User: The target is an ACT domain-containing protein from Actinomycetes.

Target sequence: MQEETVGLRERPGSAQERLIPTLKDRAAADDASPTPQDLEVQVPSTPHALADLARAIGDAGVSLEGGGMFAPGTAHYLVSVPDASASASVIDAVRRAGARSVRMNRVVLAPLDQETPGQLGALLTRLADAGVWVRTQYSDHAGALVLVVDAADFDAAHSIVASWESLR

Starting binder: MEKAKKKFKEKLEENGLPPVSELEKVETPDEFVKVIMEFLEENADKFENGGDAPPEHTIDFENDLPLELPPPLKER

Computed backbone of the complex, before any changes:
């Protein structure tokens, strides 16, 4: 059995904060915290490309909150950058690491209740019924659904997710 | 570099966006990216869906740093 209550206790052997923000913690701090963004990177066709990119992002001091490669040659990194200087640093890091291009995408975060099956399908159906095109979908490290949509659909997607969350 | 700066100035003017005086001093890609990010942060509310987050954008490193932005709001 996973001892989730033990995860709330401090572990003296870990010097850094053991508190990884949950979806609720991040939602409660959204007014004071930067909005996460999806860094979509076109990677060169070399075996070291992802290692070079990941190392460069880490060296820039930016923590990855999620991501993946869902199509060949395209990497997605979910990042929270507090200001323009941090954004410039991570963009320069991926450029120097060999990225062919970068696209900064806004994301819609949707917390999912892991105790209720079928939530992904229900939410995606609501988005599809509204004509929202989801370009990329993954989960962040806290378990929230991360959606990248066409820019024209962002406001609609954001509103649909917000209404859906309030009903759940 | 000068090509990227010229295209950015043209895009700002064509869309009625404010000029960026620091652009004249830019000589490196690092400086250009920084100026772009500062511009996006300062002007986020002038783009569709930009108020709560920086506007979406694309920078193409293989073609002299072309920048793609969403359309600005038509509030001018």
């Amino acid at each position: 059995m996973q001892e989730e209550t033990v995860g709330l206790r401090e572990r003296p052997g870990s010097a850094q904060e053991r508190l990884i923000p949950t979806l609720k913690d991040r939602a409660a701090a959204d007014d004071a915290s930067p909005t996460p963004q999806d860094l979509e990177v076109q990677v060169p066709s070399t075996p070291h490309a992802l290692a070079d990119l990941a190392r460069a992002i880490g060296d820039a001091g930016v923590s990855l909150e999620g991501g993946g490669m869902f199509a060949p040659g395209t990497a997605h990194y979910l990042v929270s950058v507090p200001d323009a200087s941090a954004s410039a640093s991570v963009i320069d890091a991926v450029r120097r690491a060999g990225a062919r291009s970068v696209r900064m995408n806004r994301v819609v975060l949707a917390p999912l209740d892991q105790e209720t099956p079928g939530q992904l399908g229900a939410l995606l159906t609501r988005l599809a019924d509204a004509g929202v095109w989801v370009r990329t979908q993954y989960s962040d490290h806290a378990g929230a659904l991360v959606l990248v949509v066409d820019a024209a659909d962002f406001d609609a997607a954001h509103s649909i997710v917000a209404s859906w969350e309030s009903l759940r | 570099m000068e090509k990227a700066k010229k295209k950015f100035k043209e895009k700002l003017e064509e869309n009625g966006l404010p000029p960026v005086s620091e652009l004249e001093k830019v000589e490196t890609p690092d400086e250009f990216v920084k100026v772009i990010m500062e511009f996006l942060e300062e002007n986020a509310d002038k783009f569709e869906n930009g108020g709560d987050a920086p506007p979406e954008h694309t920078i193409d490193f293989e073609n002299d740093l072309p920048l793609e932005l969403p359309p600005p709001l038509k509030e001018r």

Reply: All structures and binding changes here are computed predictions, with no measurement to confirm them.

User: Would p.Val33Lys with p.Met37Ser make the starting binder better?

Reply: Probably not; it looks far worse, with no reliable pose predicted. Both sit on the binder's third helix, where Val33 rests on target Ala88, Ile91 and Asp92, and Met37 on target Ala84, Ser87, Ala88 and Ile91. Charged and small polar side chains presumably suit this largely nonpolar patch poorly. The starting binder remains the reference.

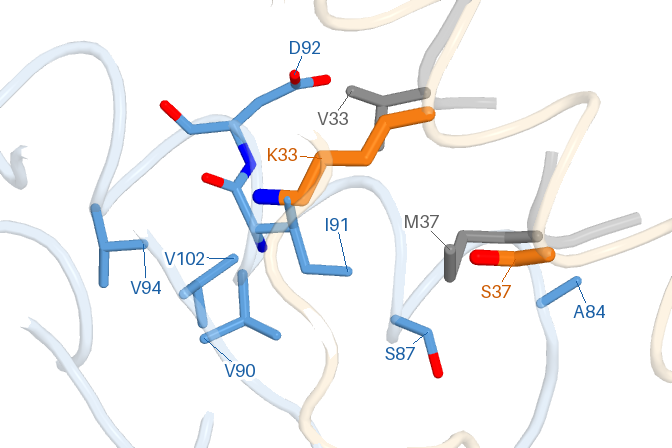
Overlay of p.Val33Lys and p.Met37Ser on the reference pose near target Ala84, Ile91 and Asp92, with old side chains gray, new ones orange and target residues blue. Throughout, dashed lines are the polar contacts of just the one model drawn; the text counts only contacts that most of the models share.

User: True or false: p.Asp30Glu, p.Val33Ile, p.Pro55Leu and p.His57Phe together weaken binding.

Reply: False; predicted binding strengthens, and all four enter the reference. Binder Phe57 keeps its backbone pairing with target Met104 and reaches target Ile91, which binder Ile59 releases. Ile33 keeps valine's contacts, Leu55 grazes the target, and Glu30 loses salt bridges to target Arg95 and Arg96. Binder Ala53 and Pro54 gain packing. Better nonpolar coverage may explain the gain, but no replacement is tested alone.

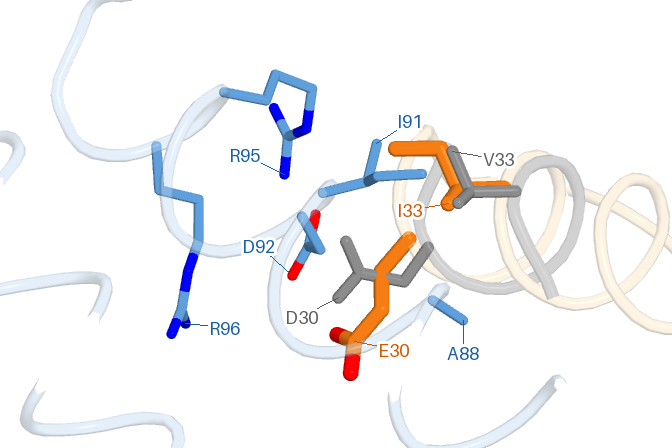
Close-up of p.Val33Ile and p.Asp30Glu with target Ala88, Ile91, Asp92, Arg95 and Arg96.

User: Do p.Leu55Pro and p.Glu68Asp tend to improve or spoil binding?

Reply: They are predicted to spoil it, so the reference stays. Both positions lose faint contacts, Leu55 with target Gln37 and Met104, and Glu68 with target Arg103. Binder Ala53 also leaves target Phe154, and binder Pro54 leaves target Thr35 and Arg106, perhaps because proline constrains the loop.

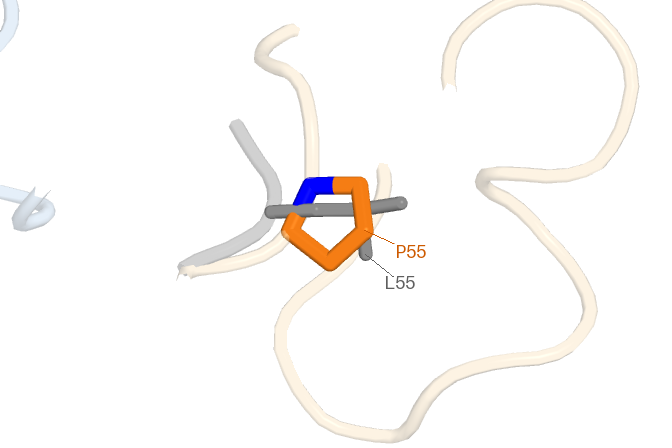
Close-up of p.Leu55Pro, with no target residue near enough to draw.

User: Would p.Glu38Asp, p.Asn49Gly and p.Pro54Gln make the binder better?

Reply: Probably not; the prediction is worse, and none is kept. Binder Gln54 adds a hydrogen bond to the backbone of target Thr35, while positions 38 and 49 remain marginal contacts. Binder Ala53 loses target Phe154, but these small shifts do not clearly explain the decline.

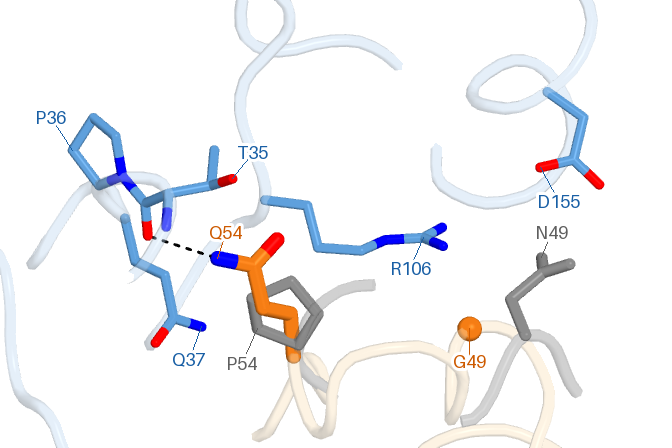
Close-up of p.Pro54Gln and p.Asn49Gly with target Thr35, Gln37, Arg106 and Asp155.

User: True or false: p.Leu55Ile with p.Glu56Asp weakens binding.

Reply: True; predicted binding is much weaker, and the reference holds. Ile55 grazes the target as leucine does. In the same binder loop, Glu56 forms salt bridges with target Arg103 and Arg106, whereas Asp56 keeps only the latter and stops packing on target Asn105 and Arg106. The charge is unchanged, so shorter reach may be the problem.

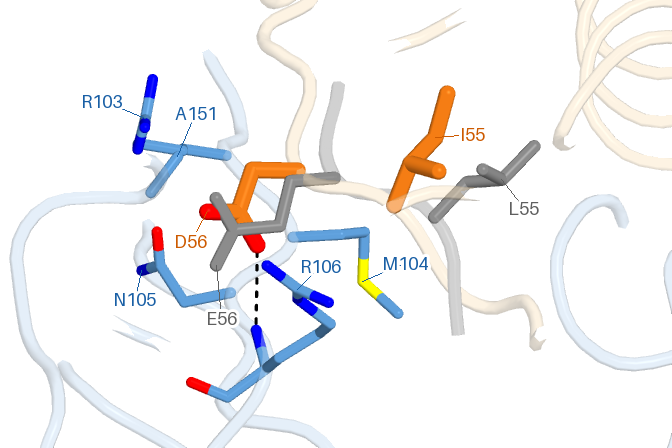
Close-up of p.Glu56Asp and p.Leu55Ile with target Arg103, Asn105 and Arg106.

User: Do p.Phe61Tyr and p.Glu68His improve or spoil binding?

Reply: They spoil it badly in the prediction, leaving no dependable pose, and are dropped. Binder Phe61 nestles among target Ile91, Arg95 and Ala99 through Val102, while Glu68 only brushes target Arg103. Tyrosine's hydroxyl may find neither room nor a partner in that pocket.

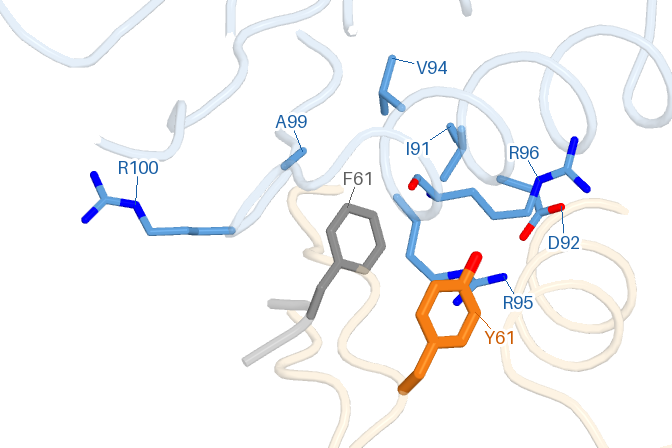
Overlay of p.Phe61Tyr on the reference pose, with target Ile91, Val94, Arg95 and Ala99.

User: Would p.Met37Gln with p.Phe61Tyr make the binder better?

Reply: Probably not; it looks far worse, the modelled placement is uncertain, and the reference stays. Binder Met37 and Phe61 both normally touch target Ile91. Adding polar groups to both plausibly undermines that shared packing.

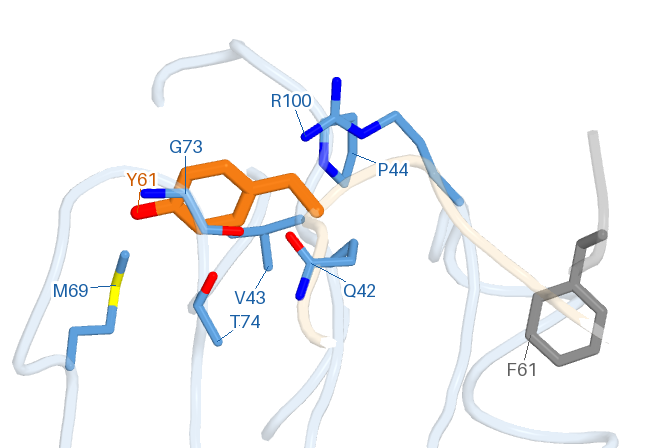
Overlay of p.Phe61Tyr on the reference pose, with target Gln42, Pro44, Met69 and Arg100.

User: True or false: p.Glu30Gln, p.Pro54Glu, p.Phe61Leu and p.Glu62Ile weaken binding.

Reply: True; predicted binding falls sharply, without a trustworthy pose, so none is kept. Removing binder Glu30's charge beside target Asp92 should ease repulsion, but leucine may underfill the Phe61 pocket. Binder Pro54 and Glu62, which lie against target Arg106 and Arg100 respectively, change too, so the cause is unresolved.

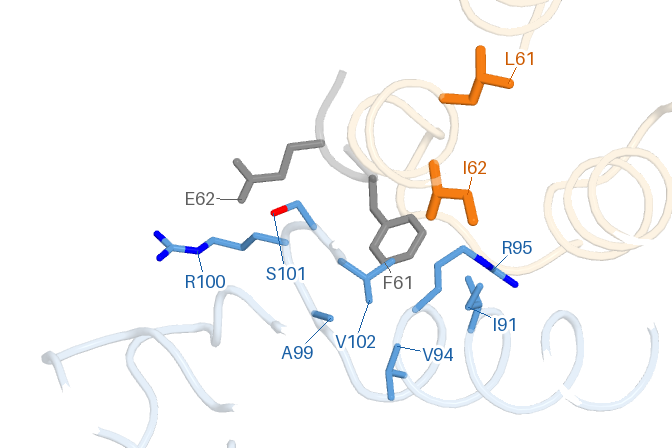
Overlay of p.Phe61Leu and p.Glu62Ile on the reference pose, with target Ile91, Arg95, Arg100 and Val102.

User: Do p.Lys34Gln, p.Met37Asn, p.Glu56Phe and p.Phe61Tyr help or harm binding?

Reply: They are predicted to harm it greatly, with no settled pose, and are discarded. Binder Lys34 only skims target Ala88. The other replacements probably matter more, making two nonpolar anchors more polar and removing the acid between target Arg103 and Arg106.

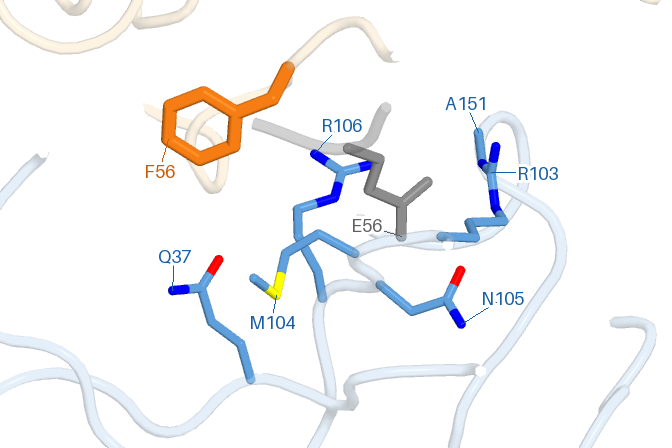
Overlay of p.Glu56Phe on the reference pose, with target Arg103, Asn105 and Arg106.

User: Would p.Met37Ile with p.Ile59Trp make the binder better?

Reply: Probably not; the prediction is worse, and the reference stands. On the binder's first strand, Trp59 keeps the backbone pairing with target Val102 and adds packing there and on target Ile91. However, Ile37 no longer reaches Ile91, and binder Glu41 and Ala53 lose target Ala84 and Phe154. New contacts, including binder Lys34 with target Ser85, apparently do not compensate.

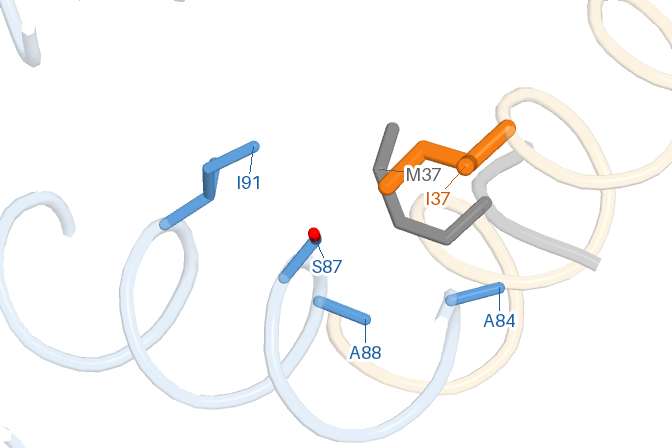
Close-up of p.Met37Ile with target Ala84, Ser87, Ala88 and Ile91.

User: True or false: p.Pro54Gln with p.Pro66Glu weakens binding.

Reply: False; predicted binding is stronger, and both join the reference. Binder Gln54 keeps proline's packing and hydrogen-bonds to the backbone of target Thr35. Binder Phe61 gains target Val94, although Ala53 loses target Phe154. Position 66 makes no lasting contact before or after. Gln54 forms the same bond in the less successful fourth step, so that bond alone cannot explain the outcome.

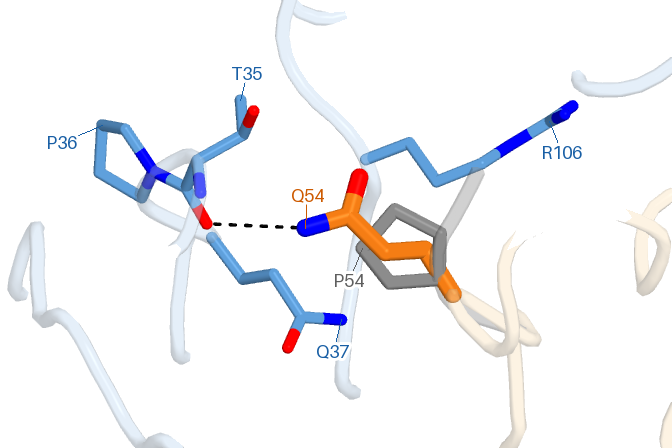
Close-up of p.Pro54Gln with target Thr35, Pro36, Gln37 and Arg106.

User: Do p.Glu41Gln, p.Gln54Met, p.Phe61Leu and p.Glu62Leu improve or spoil binding?

Reply: They are expected to spoil it severely, with no credible pose, so the reference is unchanged. Methionine cannot reproduce binder Gln54's hydrogen bond, and leucine again may fit the Phe61 pocket poorly. Binder Glu41 and Glu62 also give up their charges beside target Ala84 and Arg100, so blame cannot be apportioned.

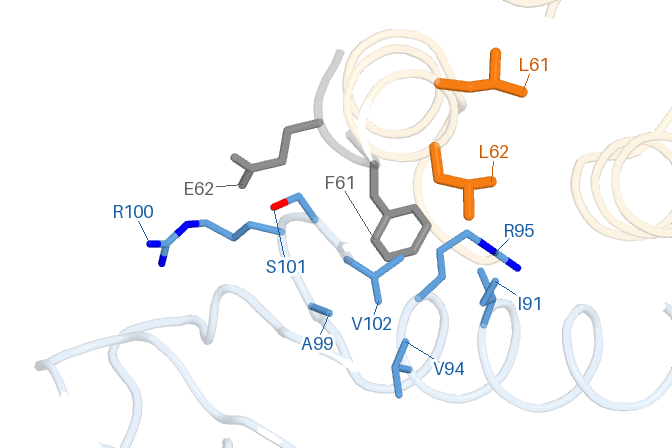
Overlay of p.Phe61Leu and p.Glu62Leu on the reference pose, with target Ile91, Val94, Arg95 and Arg100.

User: Would p.Glu41Arg, p.Glu56Lys and p.Asp60Phe make the binder better?

Reply: Probably not; it looks far worse, no convincing pose is predicted, and none is retained. Binder Lys56 would bring positive charge to target Arg103 and Arg106, likely turning attraction into repulsion. Arg41 may also disrupt the hydrogen bond to target Ala84's backbone, while Asp60 has little contact to lose.

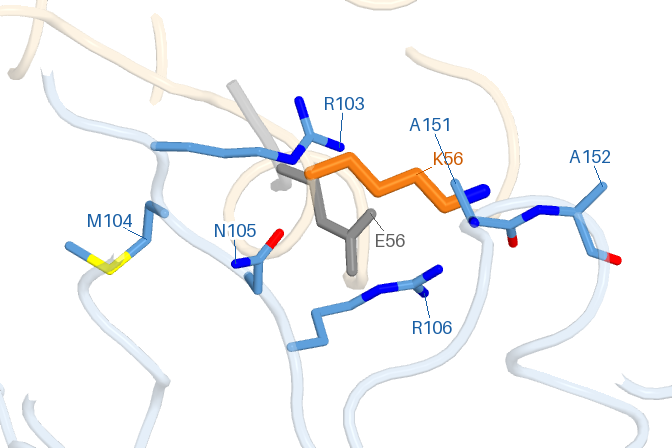
Overlay of p.Glu56Lys on the reference pose, with target Arg103, Asn105 and Arg106.

User: True or false: p.Ser21Glu, p.Asn49Gly and p.Glu68Lys weaken binding.

Reply: False; predicted binding improves, and all three enter the reference. Binder Asn49's packing on target Arg106 gives way to backbone hydrogen bonds from Gly49 and Gly51 and a salt bridge from Asp52. Binder Glu48 reaches target Ala152, and Glu56 leaves Arg106 to pair with target Arg135. Positions 21 and 68 make no stable contact. Glycine may let the loop rearrange, but it yields no such network in the fourth step, so context seems to matter.

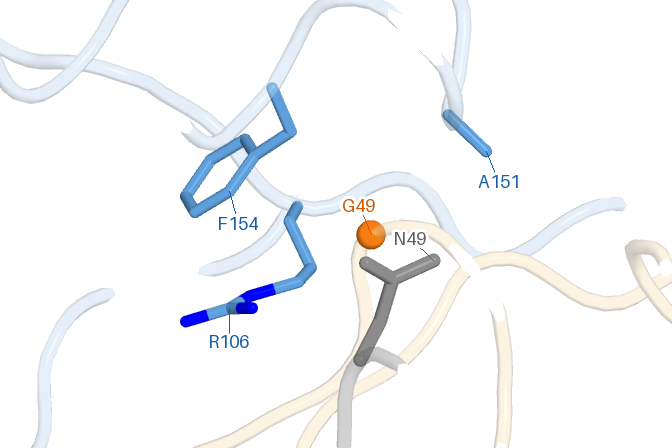
Close-up of p.Asn49Gly with target Arg106, Ala151 and Phe154.

User: Do p.Glu56His, p.Phe61Arg, p.Glu62His and p.Leu65Phe help or harm binding?

Reply: The prediction shows great harm and no reliable pose, so they are dropped. Binder Arg61 would put charge into a pocket bordered by target Arg95 and Arg100, and His56 removes the acid paired with target Arg135. Either could contribute, as could changing binder Glu62 beside Arg100 or Leu65, which grazes Arg95.

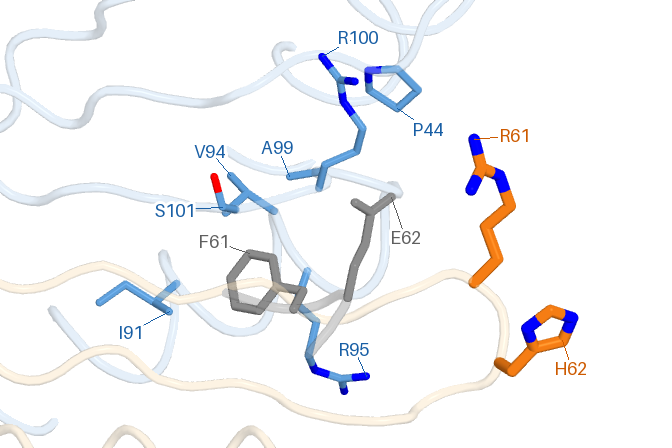
Overlay of p.Phe61Arg and p.Glu62His on the reference pose, with target Ile91, Val94, Arg95 and Arg100.

User: Would p.Glu56Tyr, p.Phe61Tyr and p.Glu62Asp make the binder better?

Reply: Probably not; it looks far worse, and the reference stays. The modelled binder shifts, with Tyr61 and Asp62 losing their hold on the target, including backbone pairing with Arg100. Tyr56 trades the salt bridge with target Arg135 for packing on target Ser101. Hydrogen bonds to target Ala84, Thr35 and Arg106 also disappear, suggesting that disturbing these anchors unsettles the wider interface.

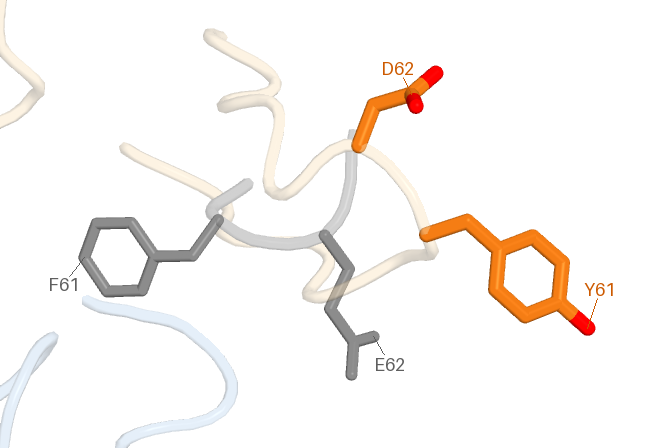
Close-up of p.Phe61Tyr and p.Glu62Asp, with the earlier binder overlaid on the new pose and no target residue near enough to draw.

User: Which design is best overall?

Reply: The reference from the fourteenth step, predicted to be far better than the start, with a confidently modelled interface. It carries p.Ser21Glu, p.Asp30Glu, p.Val33Ile, p.Asn49Gly, p.Pro54Gln, p.Pro55Leu, p.His57Phe, p.Pro66Glu and p.Glu68Lys.

Final binder: MEKAKKKFKEKLEENGLPPVEELEKVETPEEFIKVIMEFLEENADKFEGGGDAQLEFTIDFENDLELKLPPPLKER

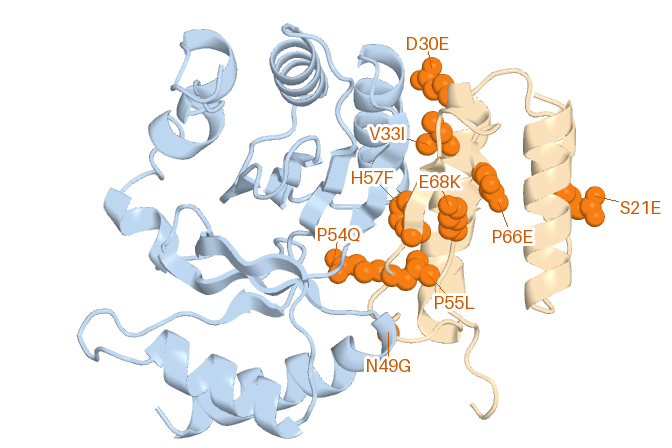
The whole final complex, with the target pale blue, the binder pale orange and side chains that differ from the start as orange spheres.

User: What does this target want from a binder?

Reply: The predictions favor nonpolar side chains around target Ile91: binder Ile33 and Met37 from the helix, Phe57 from the strand and Phe61 in the pocket. Binder residues 57, 59, 61 and 62 pair their backbones with target Met104, Val102 and Arg100. The loop favors a long acid at 56 near the target's arginines and, in this context, Gln54 bonding to target Thr35, with Gly49, Gly51 and Asp52 engaging target Arg106.

The predictions argue against polar side chains at binder positions 33 and 37, restoring proline at 55, and replacing Met37, Glu56 or Phe61, even conservatively. Every step combines replacements, so these preferences are inferences, best supported at 37, 56 and 61, where each alternative tried accompanies weaker predicted binding.